# A nanobody on KdsC: mutations to predict

The surface that the nanobody covers is a mixed patch of helix ends, loops and a strand, with greasy side chains beside charged ones and several stretches of exposed backbone. It belongs to the target, 3-deoxy-D-manno-octulosonate 8-phosphate phosphatase KdsC from Synergistota. All structures and binding effects here are computed estimates, not measurements, and would need experiments to confirm them.

Target sequence: MIKLFAMDVDGTLTDGGVYMDGRGGEWKRFDIQDGMGIARLKASGVVIAFVSGRPSPATDQRAKDLGVDRVYNGAGDKLSVLRELAFGLGLSREEIAYMGDDVNDLPAMEWAGLGIAPANALPEVKAASDWVTNSCGGHGAVREAAERILELNASGAKGESSH

Starting nanobody sequence: QVQLQESGGGLVQAGGSLRLSCAASGNLFSFRNMGWYRQAPGKEREFVAGITSNGSTDYADSVKGRFTISRDNAKNTVYLQMNSLKPEDTAVYYCAVVRGTPGLWDVNVKYWGQGTQVTVSS

Folding the sequences together gives this model.
Amino acid sequence: MIKLFAMDVDGTLTDGGVYMDGRGGEWKRFDIQDGMGIARLKASGVVIAFVSGRPSPATDQRAKDLGVDRVYNGAGDKLSVLRELAFGLGLSREEIAYMGDDVNDLPAMEWAGLGIAPANALPEVKAASDWVTNSCGGHGAVREAAERILELNASGAKGESSH
Amino acid sequence: QVQLQESGGGLVQAGGSLRLSCAASGNLFSFRNMGWYRQAPGKEREFVAGITSNGSTDYADSVKGRFTISRDNAKNTVYLQMNSLKPEDTAVYYCAVVRGTPGLWDVNVKYWGQGTQVTVSS
Repeated sequence: MIKLFAMDVDGTLTDGGVYMDGRGGEWKRFDIQDGMGIARLKASGVVIAFVSGRPSPATDQRAKDLGVDRVYNGAGDKLSVLRELAFGLGLSREEIAYMGDDVNDLPAMEWAGLGIAPANALPEVKAASDWVTNSCGGHGAVREAAERILELNASGAKGESSH
Repeated sequence: QVQLQESGGGLVQAGGSLRLSCAASGNLFSFRNMGWYRQAPGKEREFVAGITSNGSTDYADSVKGRFTISRDNAKNTVYLQMNSLKPEDTAVYYCAVVRGTPGLWDVNVKYWGQGTQVTVSS
């Protein structure tokens, strides 16, 4: 079963766009459907984590709105964050999914039992992932990944043997 | 760490058939792209056949029409049906978990199996 779903923010929860006003204001666009996917995973007992290399109040607000307690906002070494989180939760790497779109996600994606890339990810990131979503970041990619993780976990919980 | 265990190898006469099996540990098999590779004595390991998590297949030119890859997600197992075997098919056959998209089967093997010997006598 997947018990932790950790994800990048820019380019994964968002399309990678950042709106700036030149006075320290910064805005991001989040997809409402991704929020529902995260809520459904949380309700099923999956831990959610945001791992961002870019500090942003918008990320903190999104995490608060979704009840995501594990937010690593400004992480320089995403693999180290993911390994520490896995250790603290007592999880093996085969119980962990990591989703990212850029080269700084590669170490975490390669280490996780399930590395996921959105459709907008760089070609080399897609090539290193276990699975590529049909949807782009900020446009339902996280919802798509969430739904497939729910399906996997539900099948494992039933102990189903199918042909 | 995912464990891969191949079986079904052996000695067979040219023109014969074998079915290889590969059992995978862990609960993520339905997400995995799976491949079969082979290494003949004194040669580099080469791609034989691949199957994606969605069931799309790909084959090396040397085995097209003779070999069929399939999977059973309920049993965490991938199969290689090898028909019309030739002496040049003699090799150790490896099961693998593969990353990436179809056509990149040689670049991103995540886990290797231990291998099973196939020997085709002339």

Residues are numbered sequentially along each chain shown, not by an antibody scheme.

In the starting model, two loops of the binder do the work. In CDR1, binder L28 lies against target I2, E94 and G113, while binder F31 sits among target L114, W131, R148 and L152. Binder R32 forms salt bridges with target E94 and D130. In CDR3, binder R99 and G100 meet the target stretch A127 to S129, binder K110 pairs with target D130, and binder Y111 hydrogen-bonds to target E94.

Each round changes the incumbent, the best design so far. Try to guess each result before reading the prediction.

## Round 1: R99H

Binder R99 is a long, positively charged CDR3 residue. What happens when histidine replaces it?

Prediction: R99H is predicted to impair binding, so the starting design remains the incumbent. The R99 side chain hydrogen-bonds to the backbone of target E110 and A128 and rests against E110, A128 and S129. The model gives H99 no position that can be trusted. A likely reason is that histidine is shorter than arginine and cannot span the same distance.

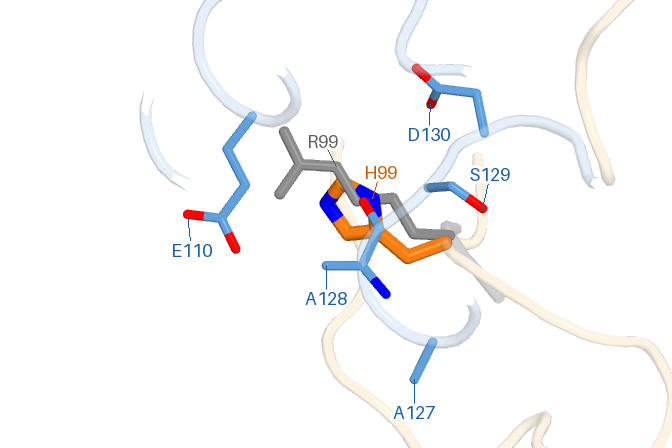
Close-up of R99H, with the old side chain in gray, the new one in orange and target residues E110, A127, A128, S129 and D130 in blue. In every panel, a dashed line is a polar contact in that particular model; the discussion ignores those that don't recur across predictions.

## Round 2: F31M/G100W/N108P

One mutation falls in CDR1 and two in CDR3. F31 sits in a largely greasy pocket, G100 has no side chain, and N108 hydrogen-bonds to the backbone of target A127. How does the trio fare?

Prediction: binding is predicted to be improved by a large margin, and all three mutations carry forward. M31 keeps the neighbors F31 had: target L114, W131, R148 and L152. W100 now covers target K126, W131 and V132 and keeps a backbone-to-backbone hydrogen bond with S129, though the one with A127 goes. P108 only grazes A127, and binder R32 loses its salt bridge with target D130. The broad aromatic surface of W100 probably helps, but the three changes came together and their shares cannot be separated.

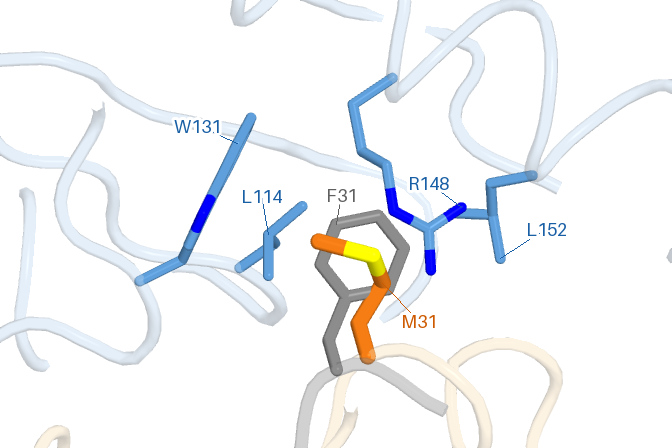
Close-up of F31M beside target residues L114, W131, R148 and L152.

## Round 3: Y111R

Binder Y111, in CDR3, hydrogen-bonds to target E94. Could a positively charged arginine serve better beside that acid?

Prediction: the mutation is predicted to be harmful, and the incumbent is unchanged. R111 finds no lasting partner on the target, so the bond to E94 is lost. Binder R32 regains its salt bridge with target D130, but binder K110 gives up its hydrogen bond to the backbone of A112. Opposite charge alone, it seems, does not secure a contact here.

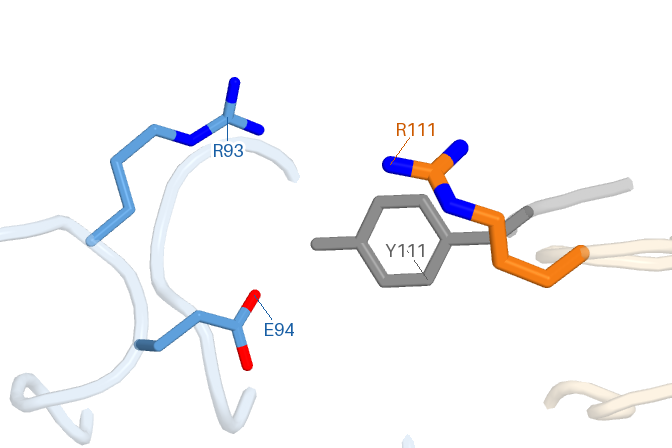
Close-up of Y111R near target residues R93 and E94.

## Round 4: L28A/M31F/W100G

This round trims L28 to alanine and returns positions 31 and 100 to their starting residues. In the incumbent, L28 touches target I2, E94, G113 and L152. What follows?

Prediction: predicted binding is severely reduced, and none of the three is kept. The model cannot place any of the new residues with confidence, so only the old contacts can be discussed. M31 sat among L114, W131, R148 and L152, and W100 covered K126, W131 and V132. Alanine and glycine offer much less surface than leucine and tryptophan, which may account for part of the drop, but this trio cannot show which change matters most.

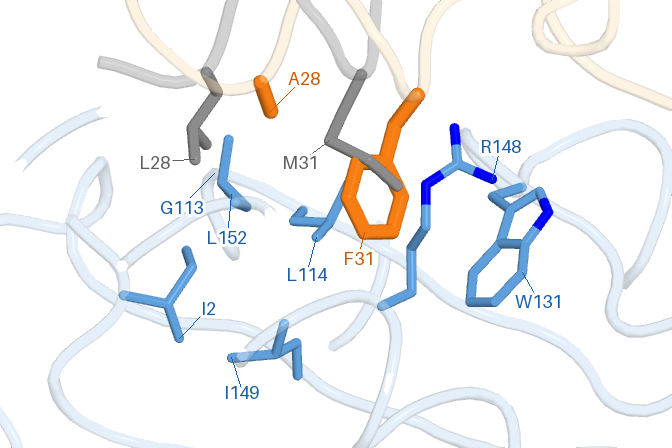
Close-up of M31F and L28A, with target residues I2, G113, L114, W131, R148, I149 and L152.

## Round 5: Y111D

Position 111 returns, this time with a short, negatively charged side chain in place of tyrosine. Does aspartate suit the neighborhood of target E94?

Prediction: Y111D is predicted to weaken binding greatly, and the incumbent holds its place. D111 makes no lasting contact, so the tyrosine's hydrogen bond to E94 disappears. Two contacts appear elsewhere: the backbone of binder Q1 bonds to E94, and binder R32 pairs with target D130. They do not rescue the prediction. Placing a negative charge near the acidic E94 is a plausible source of the trouble.

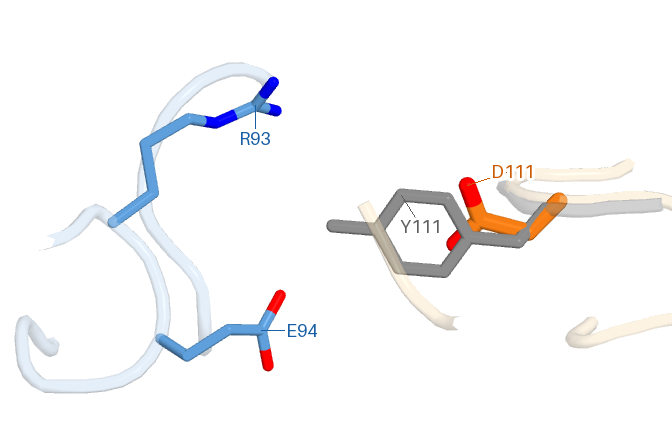
Close-up of Y111D near target residues R93 and E94.

## Round 6: S30E/R32Y

Both mutations lie in CDR1. S30 only brushes target R148 and L152, while R32 has a salt bridge with E94 and a side-chain hydrogen bond to the backbone of G113. What does the pair do?

Prediction: the pair is predicted to strengthen binding, and both mutations join the incumbent. E30 forms a salt bridge with target R148 and lies against L152. Y32 gives up the charge pairing with E94 but keeps the hydrogen bond to the G113 backbone and rests against D130. Binder Y111 loses its bond to E94. The opposite charges of E30 and R148 offer a sensible explanation, although neither mutation was tried alone.

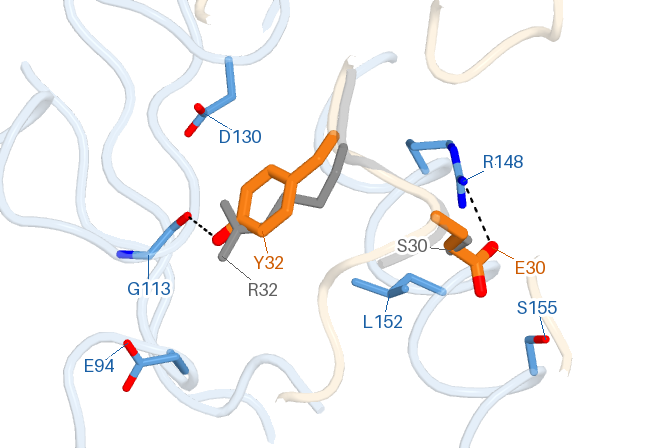
Close-up of R32Y and S30E, with target residues E94, G113, D130, R148, L152 and S155.

## Round 7: M31F

Here the starting phenylalanine returns to position 31 by itself, in a CDR1 that now carries E30 and Y32. Is the aromatic ring a match for methionine?

Prediction: M31F is predicted to diminish binding, so methionine stays. F31 still touches L114, W131 and L152, adds I2 and a hydrogen bond from its own backbone to W131, but no longer lies against R148. Binder S53 gains a bond to R148. Against that, three contacts vanish: N27 with the backbone of M1, E30 with R148, and R99 with D130. The bulkier, stiffer ring may disturb the surrounding contacts.

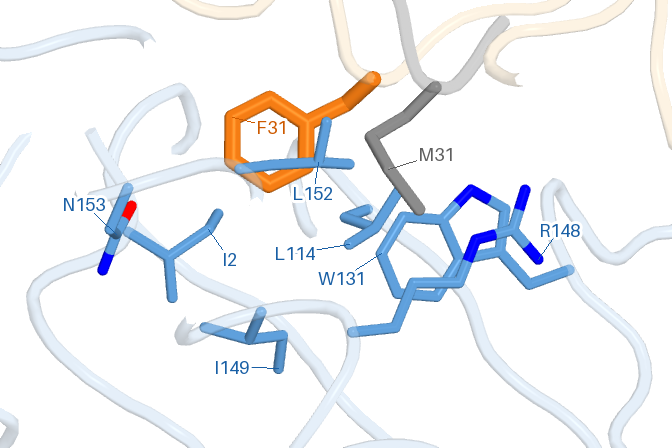
Close-up of M31F, with target residues I2, L114, W131, R148, I149, L152 and N153.

## Round 8: M31Y/K110Q

Tyrosine now enters the CDR1 pocket while CDR3 residue K110 loses its charge. In the incumbent, the K110 side chain bonds to the backbone of target A112 and G113 and forms a salt bridge with D130. What is the combined effect?

Prediction: the double mutation is predicted to be very harmful, and the incumbent survives intact. Neither Y31 nor Q110 receives a dependable placement, so no new contacts can be read. Glutamine is neutral and cannot replace the lysine's salt bridge with D130, which is a probable contributor. How much of the loss belongs to M31Y remains open.

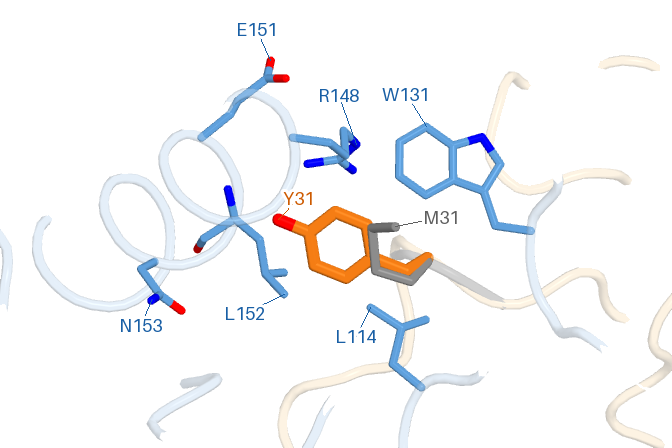
Close-up of M31Y, laid onto the earlier design's pose, with target residues L114, W131, R148, E151, L152 and N153.

## Round 9: Y32W/R99Y/P108L

One CDR1 and two CDR3 residues change together. Y32 touches G113 and D130, R99 reaches the A128 backbone and pairs with D130, and P108 grazes A127. Do three greasier or more aromatic side chains help?

Prediction: predicted binding is reduced sharply, and the incumbent keeps Y32, R99 and P108. W32 hardly meets G113 or D130. Y99 lies against A128 and S129 but has lost the pairing with D130, while L108 gains contact with A128. Binder W100 also comes away from target W131. Swapping a charged arginine for a neutral tyrosine probably costs something opposite acidic D130, though the three effects are entangled.

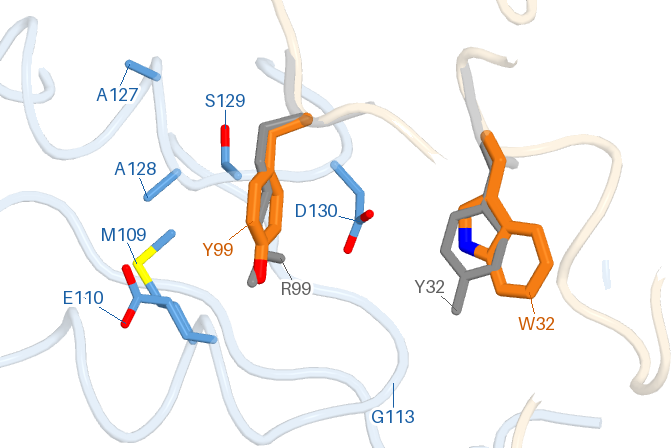
Close-up of R99Y and Y32W, with target residues M109, E110, G113, A127, A128, S129 and D130.

## Round 10: W100M

Binder W100 covers target K126, W131 and V132. Can methionine, flexible and also greasy, take over alone?

Prediction: W100M is predicted to impair binding badly, and tryptophan remains. M100 keeps the backbone-to-backbone hydrogen bond with S129 and the contact with V132, but loses K126 and W131. Binder R99 touches E110 yet drops its salt bridge with D130, and the backbone of binder V2 gains a bond to E94. The simplest inference is that methionine is too small to cover what the tryptophan covers.

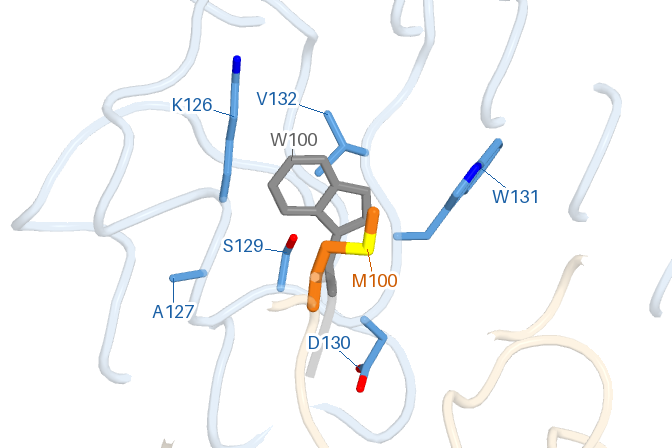
Close-up of W100M, with target residues K126, A127, S129, D130, W131 and V132.

## Round 11: N27D/M31I/Y111L

Two CDR1 residues and one CDR3 residue change. The N27 side chain bonds to the backbone of target M1, M31 fills its pocket, and Y111 now only skims R93 and E94. How does this set do?

Prediction: the set is predicted to weaken binding heavily, so the incumbent is retained. The modelled positions of D27, I31 and L111 are all too uncertain to interpret. Isoleucine is shorter than methionine and may fill the pocket less well, but the result cannot be assigned to any one of the three.

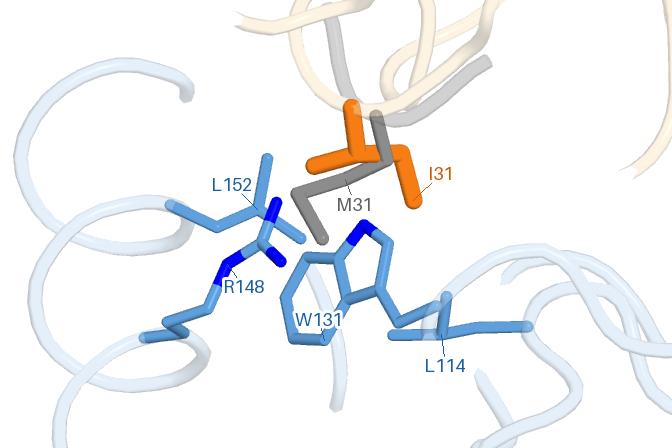
Close-up of M31I, with target residues L114, W131, R148 and L152.

## Round 12: Y32T/Y111F

Y32T shortens a CDR1 side chain, and Y111F removes a hydroxyl from CDR3. What do the two do together?

Prediction: predicted binding is strongly impaired, and both tyrosines stay. T32 loses touch with G113 and D130, and F111 has no lasting contact either. Binder N27 and K110 also lose their hydrogen bonds to the backbones of M1 and A112. Threonine is probably too small to replace Y32, but Y111F may contribute as well.

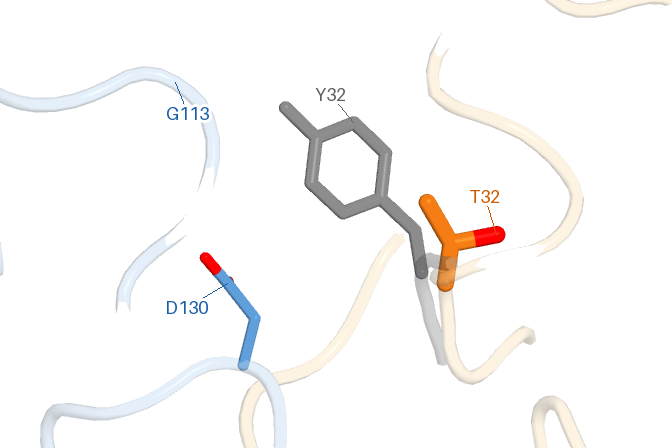
Close-up of Y32T, with target residues G113 and D130.

## Round 13: N54D

Binder N54 is in CDR2 and has no steady contact with the target. Does a negative charge there change anything?

Prediction: N54D is predicted to boost binding, and D54 enters the incumbent. Like N54, D54 makes no steady contact with the target. The contacts therefore do not explain the gain, and its cause is best left open.

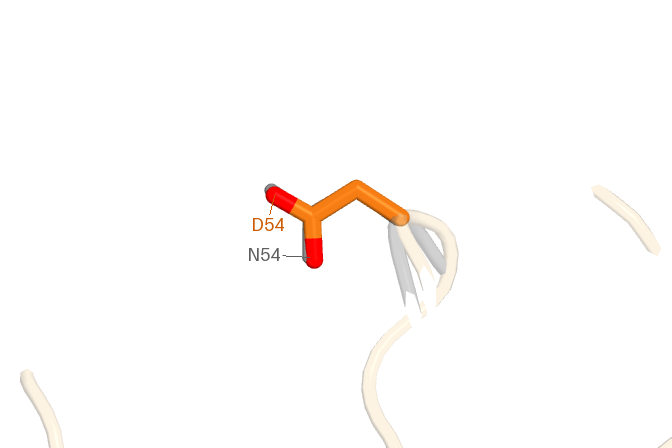
Close-up of N54D, where no target residue is close enough to be drawn.

## Round 14: L28V

Binder L28 touches target I2, E94 and G113. Valine is also greasy but one carbon shorter. Is the difference noticeable?

Prediction: the mutation is predicted to diminish binding greatly, and the incumbent keeps leucine. V28 still meets I2 and now touches L152, but its contacts with E94 and G113 are gone. The shorter side chain plausibly cannot cover the same ground.

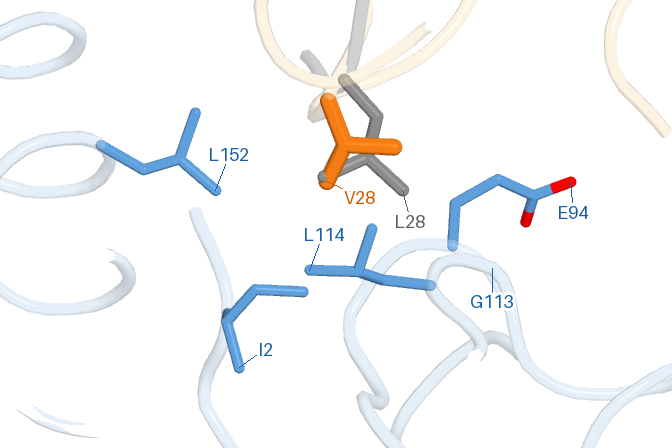
Close-up of L28V, with target residues I2, E94, G113, L114 and L152.

## Round 15: L104D/Y111D

Both mutations put aspartate into CDR3. L104 has no steady target contact, and Y111 only skims R93 and E94. What is the result?

Prediction: predicted binding is essentially unchanged, and the incumbent stays as it is. Neither aspartate makes a steady contact. The backbone bond from binder Q1 to E94 is lost, and K110 no longer lies against D130. Y111D looked far more damaging in Round 5, but there Y111 still bonded to E94. That bond was already gone here, which may explain the milder result, though L104D could also play a part.

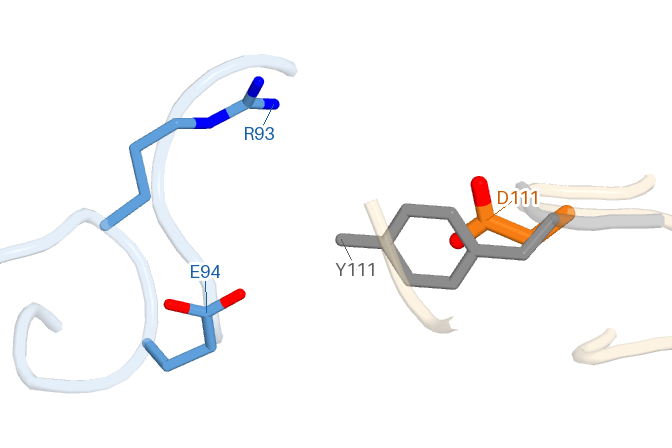
Close-up of Y111D near target residues R93 and E94.

## The final design

The overall best is the incumbent from Round 13, which carries S30E, F31M, R32Y, N54D, G100W and N108P. It is predicted to bind far better than the starting design, and its modelled interface is confident.

Final nanobody sequence: QVQLQESGGGLVQAGGSLRLSCAASGNLFEMYNMGWYRQAPGKEREFVAGITSDGSTDYADSVKGRFTISRDNAKNTVYLQMNSLKPEDTAVYYCAVVRWTPGLWDVPVKYWGQGTQVTVSS

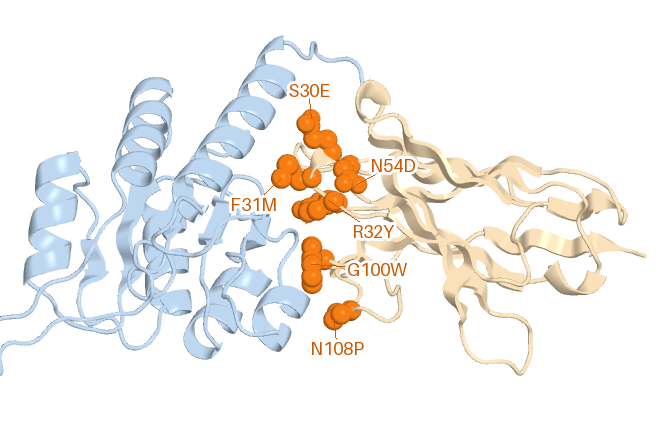
The whole final complex, with the target in pale blue, the binder in pale orange and the side chains that differ from the start as orange spheres.

## What this target wants from a binder

The predictions favor a greasy CDR1 anchored by leucine at 28, since valine alone does badly there. Methionine is preferred at 31: phenylalanine alone is worse in the later design, while tyrosine and isoleucine failed only in company. Glutamate at 30 suits target R148, and tyrosine at 32 suits G113 and D130, but those two arrived together, so their separate worth is uncertain.

In CDR3, position 100 calls for a large aromatic side chain over K126, W131 and V132; methionine alone falls well short. Position 99 favors a long, positively charged residue that reaches the A128 backbone and D130, as the loss with histidine suggests. Lysine at 110 makes similar use of backbone and D130, though its replacement was tested only alongside another mutation.

The main things to avoid are shortening L28, shrinking W100 and giving up the positive charges that face D130. Position 111 depends on context: arginine and aspartate were harmful while tyrosine still held E94, yet aspartate was tolerated later alongside L104D. Aspartate at 54 is favored without a visible reason, a reminder that contacts do not explain every prediction.